Mutations in a minibinder against a Nocardioides DUF5994 family protein

Target, a DUF5994 family protein from Nocardioides (possibly a single domain of it): MVTRDPAARLALARTVGRADVHGAWWPRGRVLEREVVGLFLAWPPEEGLICRVDYWPPDWTDAPVAVAVPGRRGPLRLGHLSARHPHRVVLRLLDGQRRLLSLVPSTAPLAVGVRRLDAIRRPPPDPHAPRRMDR

Starting binder: MSKKEKKEAEIERLIRKRIRQLERAVERFLEQGPREMSLEEFLDDVELQIRRFLAFIKRLRKEN

Computed backbone of the complex, before any changes:
């Protein structure tokens, strides 16, 4: 029997205005109805509350418009992104802010997934320091 | 600065950030009107956000 899955594989950038992408999410499968629950539960409480999730339908095997989440009275609402946003998820928070997450394919090898998450967590290069973006 | 003092300062910073986020949520709800989110939905989400934040703070206070 597998114990409960570990927390969602999620990384958030340290600065919101640095890049187009505010974080990276590496789901464990392609059934969004299941995966978004893990994302919601893993979302850092200090970052606010997710109120809506917009996704690009070809990334997923299902097409949910609402998902029941433990601890919520009403469902978490979902919507679609256009073809201009493949492999992205846009979160809308309760305070109106949006977060753009890049989607790491669920089938990505471990080393690739870890590297994608680590790249998001690294601070941007100091403009006064002569070094590569590599930590 | 002691380890305890640094932890308390971080908790204070987190609380201030949460208060600002809640203020923005209220302002947007009042400005956007009920057509996008009902009052019941809004209050349910505020309650949830606060509950999750307090649970996080309690956990952070016990870590050492």
């Amino acid at each position: 029997m597998v114990t409960r899955d570990p927390a969602a594989r999620l990384a958030l950038a340290r600065t919101v205005g640095r890049a187009d992408v505010h974080g990276a999410w590496w789901p464990r499968g392609r059934v969004l109805e299941r995966e978004v629950v893990g994302l919601f539960l893993a979302w850092p409480p200090e970052e606010g509350l997710i109120c809506r999730v917009d996704y690009w339908p070809p990334d997923w095997t299902d097409a949910p418009v609402a998902v029941a989440v433990p601890g919520r009275r009403g469902p978490l609402r979902l919507g679609h992104l256009s073809a201009r946003h493949p492999h992205r998820v846009v979160l809308r928070l309760l305070d109106g802010q949006r977060r753009l997450l890049s989607l790491v394919p669920s089938t990505a090898p471990l080393a690739v997934g870890v590297r994608r998450l680590d790249a998001i967590r690294r601070p941007p290069p100091d403009p006064h320091a002569p070094r590569r973006m590599d930590r | 600065m002691s380890k305890k003092e640094k932890k308390e300062a971080e908790i204070e910073r987190l609380i201030r950030k949460r208060i600002r986020q809640l203020e923005r949520a209220v302002e947007r709800f009042l400005e956007q009107g009920p057509r996008e989110m009902s009052l019941e939905e809004f209050l349910d989400d505020v309650e949830l956000q606060i509950r999750r934040f307090l649970a996080f703070i309690k956990r952070l206070r016990k870590e050492n």

All structures and effects described here are computed predictions, and none has been verified by measurement.

1. The first variant changes binder glutamate 41 to glycine and phenylalanine 56 to tryptophan, both in helix 2. Glu41 forms a salt bridge with target Arg77, and Phe56 rests against target Pro45 and Glu46. The short version for this pair: likely worse predicted binding, so the starting binder remains the working design. Trp56 keeps the same partners, while Gly41 has no lasting contact. The lost charge pair, glycine's weak helix propensity or the larger ring could each be responsible.

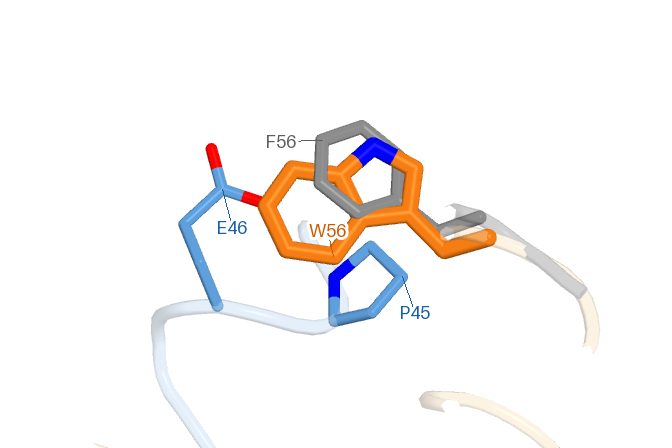
Phenylalanine 56 to tryptophan beside target Pro45 and Glu46, with the old side chain gray, the new one orange and target residues blue. Throughout, dashed lines are the polar contacts of just the one model drawn; the text goes by what most predictions agree on, which may be fewer bonds.

2. Binder leucine 48, which lies in helix 2 against target Phe40, Leu49 and Arg72, is changed to valine. It seems that this mutation, placed in the working design, is unfavorable to predicted binding, and it is dropped. Val48 retains target Leu49 and Arg72 but loses Phe40. The shorter side chain probably leaves this hydrophobic patch underfilled.

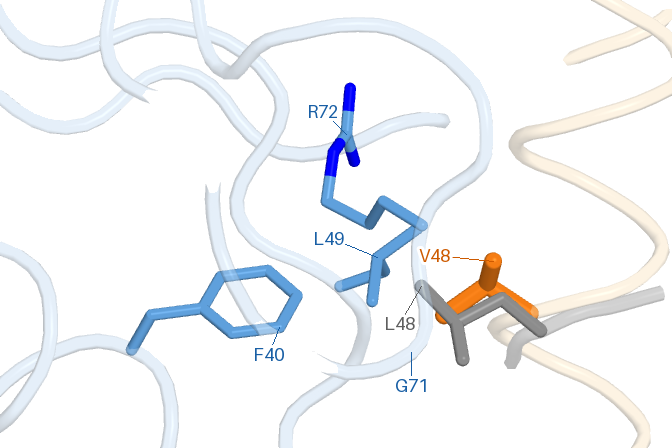
Leucine 48 to valine, with target Phe40, Leu49, Gly71 and Arg72.

3. Binder arginine 24, in helix 1 and salt-bridged to target Asp95, is changed to serine. Serine 24 in the binder: likely on par with the working design, which stays as it is. Ser24 still touches target Asp95, and binder Gln49 gains contact with target Leu94. The salt bridge appears dispensable, perhaps because water competes for both charges.

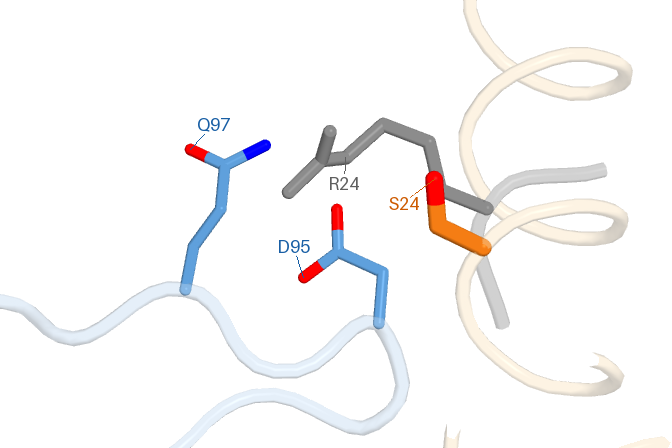
Arginine 24 to serine, with target Asp95 and Gln97.

4. Binder glutamine 49, in helix 2 against target Leu49, is changed to aspartate. In short, better binding is predicted, and this variant becomes the working design. Asp49 touches target Leu94 as well as Leu49. Elsewhere, binder Glu47 gains a salt bridge to target Arg73 and binder Arg52 meets target Pro45 and Leu49, while binder Asp45 loses target Leu94. Aspartate is not an obvious partner for leucines, so the benefit may come from how its neighbors settle.

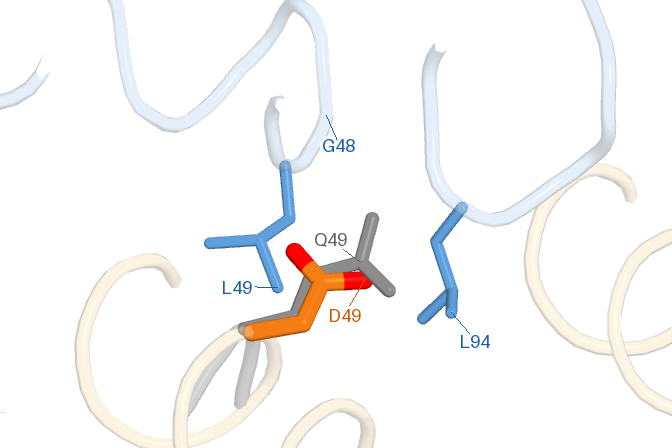
Glutamine 49 to aspartate, with target Gly48, Leu49 and Leu94.

5. Binder phenylalanine 53, in helix 2 and only grazing target Pro45 and Glu46, is changed to tyrosine. The mutation appears inconsequential for predicted binding and is not kept. Tyr53 leans against target Glu46, while binder Arg24 loses some contact with target Asp95. Position 53 probably sits at the rim, where an added hydroxyl is tolerated but contributes little.

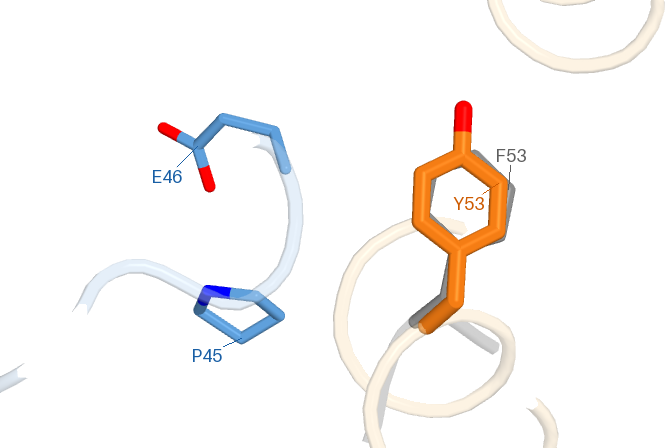
Phenylalanine 53 to tyrosine, with target Pro45 and Glu46.

6. Binder glutamate 47, the helix 2 residue now paired with target Arg73, is changed to aspartate. With this mutation the binder is expected to match the working design, which is retained. Asp47 has the same charge but less reach, and makes no persistent target contact. The salt bridge from this position therefore seems to count for little.

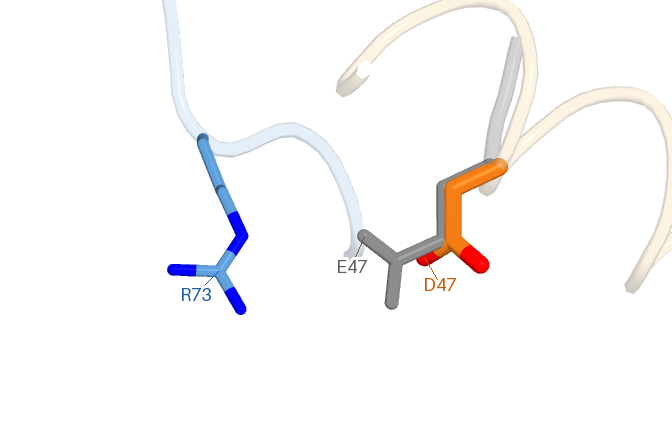
Glutamate 47 to aspartate, with target Arg73.

7. This variant changes binder arginine 18 to glutamine and arginine 52 to phenylalanine. Arg18, in helix 1, hydrogen-bonds to the backbone of target Pro45; Arg52 bonds to the backbone of target Trp43 and lies against Pro45 and Leu49. The short version: likely no change in predicted binding, and neither mutation is kept. Gln18 makes no stable contact, Phe52 sits against target Phe40 and Leu49, and binder Lys17 and Gln21 gain hydrogen bonds to the backbone of target Glu46. These new interactions may offset the lost ones.

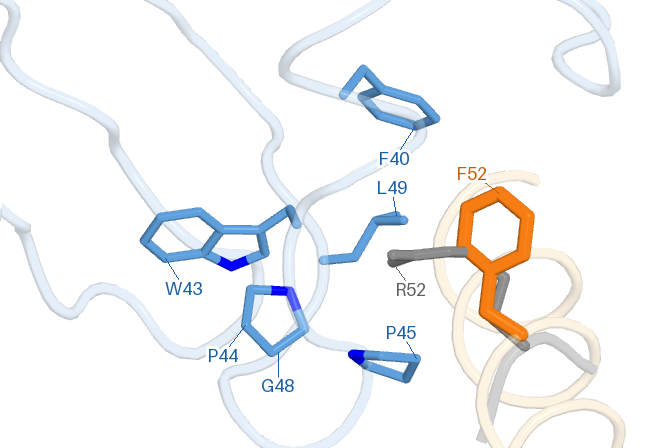
Arginine 52 to phenylalanine, with target Phe40, Trp43, Pro45 and Leu49.

8. Binder leucine 48, here touching target Phe40, Leu49, Gly71 and Arg72, is changed to phenylalanine. Placed in the working design, the ring seems neutral for predicted binding, so leucine stays. Phe48 keeps the same partners, and contacts elsewhere shift in both directions: binder Gln21 gains target Asp95, for example, while binder Asp49 loses target Leu94. Taken with the valine result, this suggests that the site needs enough length to reach target Phe40 but does not reward extra bulk.

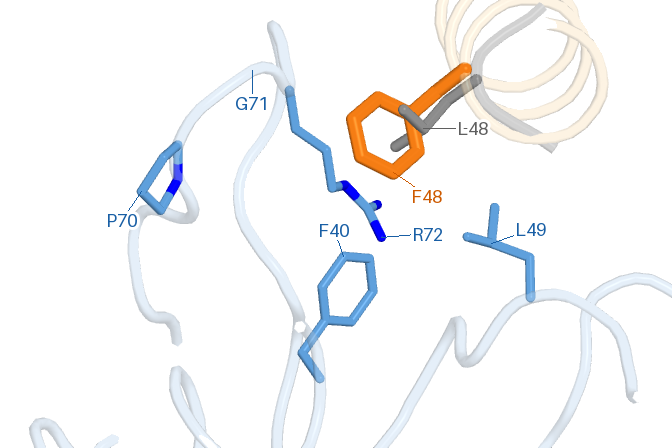
Leucine 48 to phenylalanine, with target Phe40, Leu49, Gly71 and Arg72.

9. Binder alanine 25, in helix 1 against target Leu94 and Asp95, is changed to tyrosine. Tyrosine 25 in the binder: likely a far poorer binder than the working design, and it is discarded. Tyr25 touches the same residues, while target Leu94 loses binder Asp49 and regains binder Asp45. The helix probably approaches this target loop so closely that a large ring cannot fit without disturbing the interface.

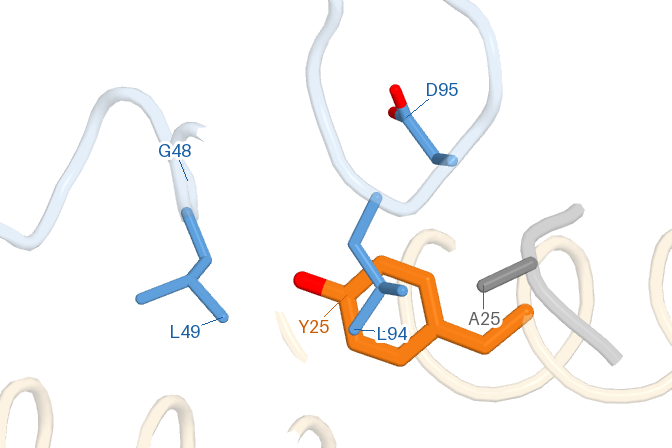
Alanine 25 to tyrosine, with target Gly48, Leu49, Leu94 and Asp95.

10. Binder arginine 28 is changed to tyrosine. The helix 1 arginine touches target Gly96 and lies near the like charge of target Arg92. In brief, the prediction is better binding, and Tyr28 joins Asp49 in the working design. The ring lies against target Arg92, Asp95 and Gly96, and binder Glu36 recovers a salt bridge with Arg92 that the starting binder also has. Relief of charge repulsion is a plausible cause, possibly helped by the broader contact.

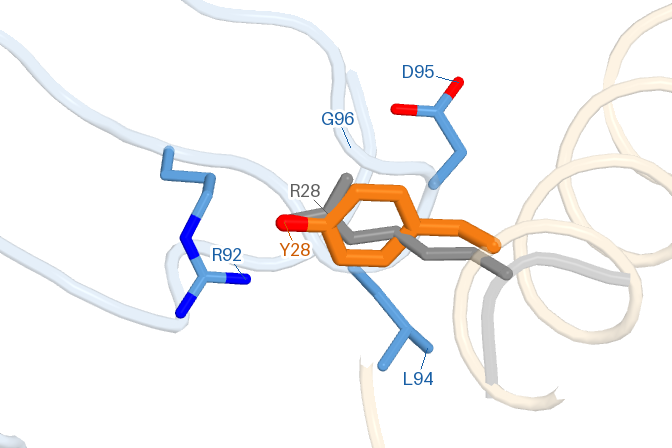
Arginine 28 to tyrosine, with target Arg92, Leu94, Asp95 and Gly96.

11. This variant changes binder arginine 18 to lysine and aspartate 45 to glutamate. Arg18 hydrogen-bonds to the backbone of target Pro45; Asp45, in helix 2, touches target Leu49 and Cys51 and pairs with Arg72. Together the mutations seem favorable to predicted binding, and both enter the working design. Lys18 keeps the backbone bond, and Glu45 adds target Leu94 to the existing partners. Binder Gln21 gains a bond to the backbone of target Glu46, and binder Arg52 trades a backbone bond with target Gly48 for one with Phe40, which it now also lies against. Glutamate's extra reach may help, but neither mutation can be credited alone.

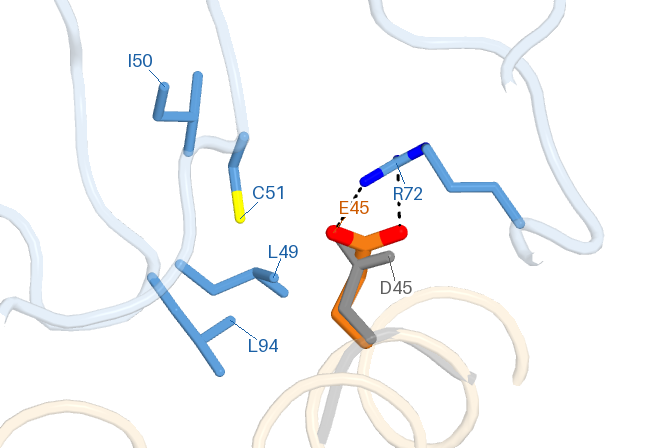
Aspartate 45 to glutamate, with target Leu49, Cys51, Arg72 and Leu94.

12. Binder lysine 17 and arginine 24, both in helix 1, are each changed to tyrosine. They form salt bridges with target Glu47 and Asp95, respectively. This pair in the binder: likely far weaker predicted binding than the working design, which is retained. The variant cannot be placed reliably on the target, so its contacts are unknown. Because serine is tolerated at position 24, losing that charge alone is an unlikely explanation. Loss of Lys17, the combined loss of charge or crowding by the rings may be the cause.

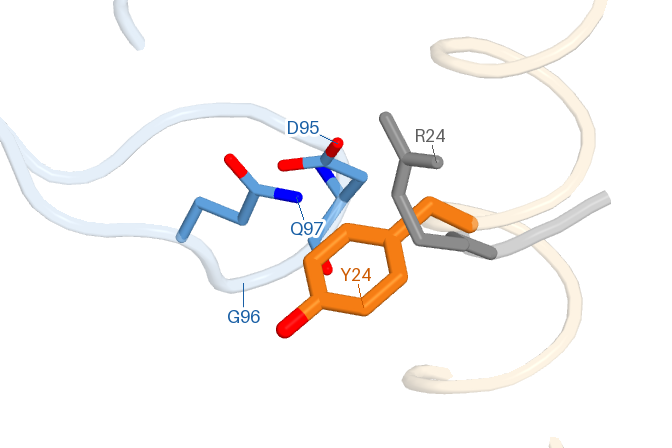
Arginine 24 to tyrosine, with the variant superimposed on the earlier design's pose beside target Asp95, Gly96 and Gln97.

13. Binder glutamate 27, a helix 1 residue with no sustained target contact, is changed to lysine. The short version for this charge reversal: no change in binding is expected, and it is not adopted. Lys27 also stays clear of the target, which probably explains why the sign of the charge matters so little.

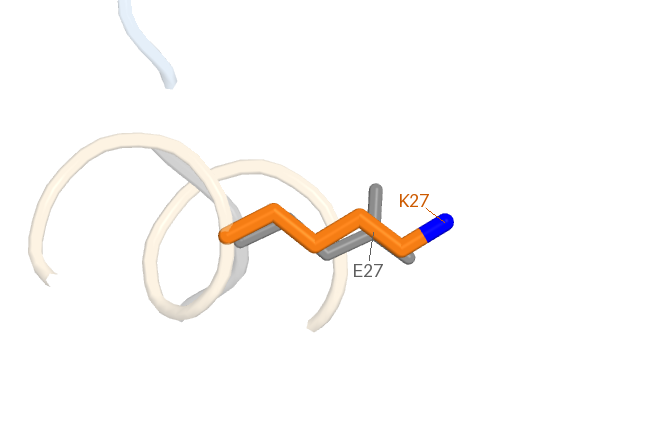
Glutamate 27 to lysine, with no target residue near enough to be drawn.

14. Binder tyrosine 28, which covers target Arg92, Asp95 and Gly96, is changed to threonine. It seems that threonine here makes little difference to predicted binding, and tyrosine stays. Thr28 replaces the ring's contacts with a hydrogen bond to the backbone of target Asp95. Since such different neutral residues perform alike, the gain in variant 10 probably owes more to removing the positive charge than to adding a ring.

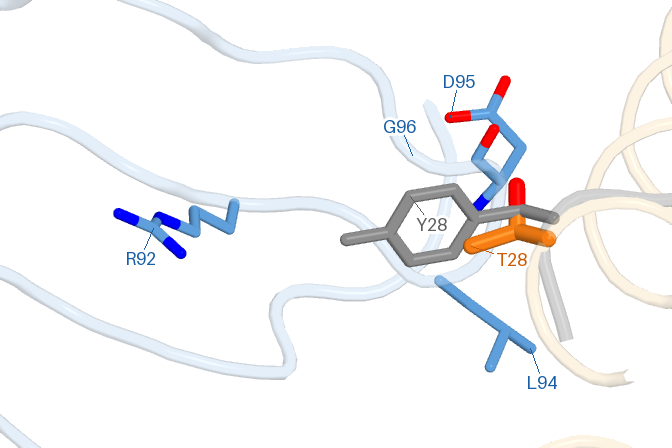
Tyrosine 28 to threonine, with target Arg92, Leu94, Asp95 and Gly96.

15. This variant changes binder glutamate 45 to aspartate and arginine 59 to glutamate. Glu45 touches target Leu49, Cys51 and Leu94 and pairs with Arg72, whereas Arg59, late in helix 2, has no lasting contact. The resulting binder is predicted to be on par with the working design and does not replace it. Asp45 keeps target Leu49 and the salt bridge but loses Cys51 and Leu94, binder Arg52 loosens against target Phe40, and Glu59 remains free. Either acid appears to serve at position 45, which cautions against crediting variant 11 to glutamate alone, although Glu59 could mask a difference.

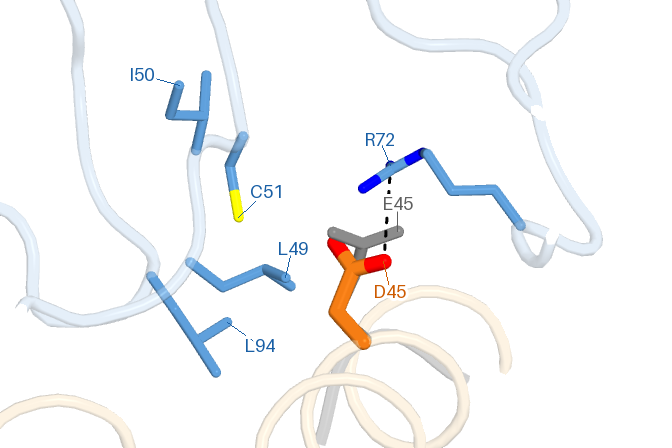
Glutamate 45 to aspartate, with target Leu49, Cys51, Arg72 and Leu94.

16. Binder lysine 18, hydrogen-bonded to the backbone of target Pro45, is changed to glutamine. In short, predicted binding is essentially unchanged, and lysine stays. Gln18 only brushes target Pro45, and binder Arg52 loses target Phe40. Target Arg73 gains a salt bridge with binder Glu47 but also comes near the like charge of binder Arg51. As in variant 7, the backbone bond from position 18 appears optional.

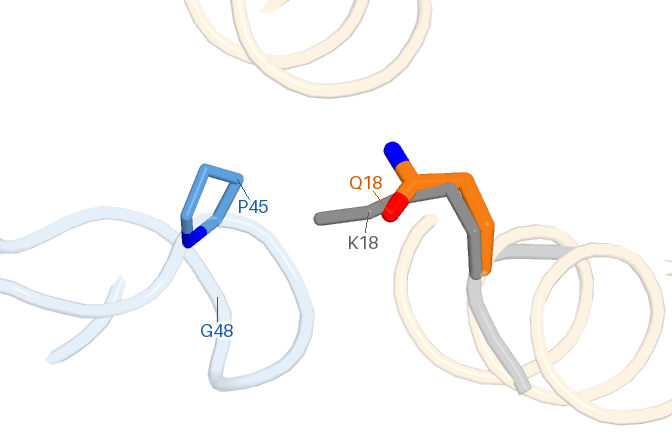
Lysine 18 to glutamine, with target Pro45 and Gly48.

17. Binder arginine 52 is changed to isoleucine. The arginine bonds to the backbones of target Phe40 and Trp43 and lies against Phe40 and Leu49. The mutation seems inconsequential for predicted binding and is not carried forward. Ile52 rests against target Phe40 and Pro45, binder Lys18 loses its backbone bond, and contacts around target Arg73 rearrange. As with phenylalanine in variant 7, nonpolar contact apparently substitutes for the arginine's hydrogen bonds.

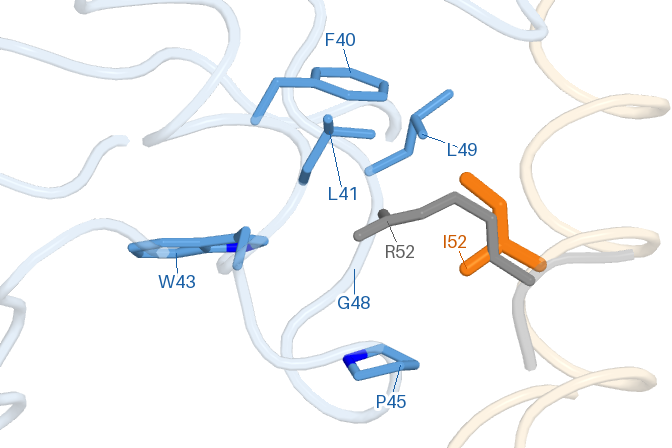
Arginine 52 to isoleucine, with target Phe40, Trp43, Pro45 and Leu49.

The best design overall is variant 11, which combines arginine 18 to lysine, arginine 28 to tyrosine, aspartate 45 to glutamate and glutamine 49 to aspartate. It is predicted to bind far better than the starting binder, through a confidently modelled interface.

Final binder: MSKKEKKEAEIERLIRKKIRQLERAVEYFLEQGPREMSLEEFLDEVELDIRRFLAFIKRLRKEN

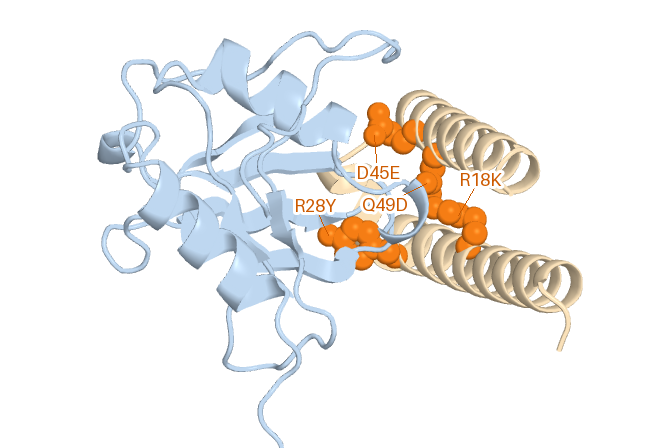
The final complex, with the target pale blue, the binder pale orange and side chains that differ from the start shown as orange spheres.

Against this target, the predictions favor a binder that covers the hydrophobic patch of target Phe40, Leu49 and Leu94 and sets complementary charges around it. In binder helix 2, position 48 needs leucine or phenylalanine, and position 49 prefers aspartate to glutamine. Position 45 takes either acid opposite target Arg72, and position 52 accepts arginine or a sizable hydrophobic residue. In helix 1, position 25 suits the small alanine against target Leu94 and Asp95, and position 28 favors a neutral residue, such as tyrosine or threonine, near target Arg92.

Binder Phe42 against target Leu94, Leu14 against target Glu46, and the salt bridges from binder Glu36 and Asp44 to target Arg92 and Arg73 are never varied and are reasonable to preserve. So are binder Lys17, Glu41 and Phe56, which are changed only within pairs predicted to weaken binding. Binder positions 18, 27, 47, 53 and 59 tolerate the substitutions tried, as does position 24 with serine. The predictions argue against valine at binder position 48, a bulky ring at 25, a positive charge at 28, tyrosines at both 17 and 24, and glycine at 41 combined with tryptophan at 56.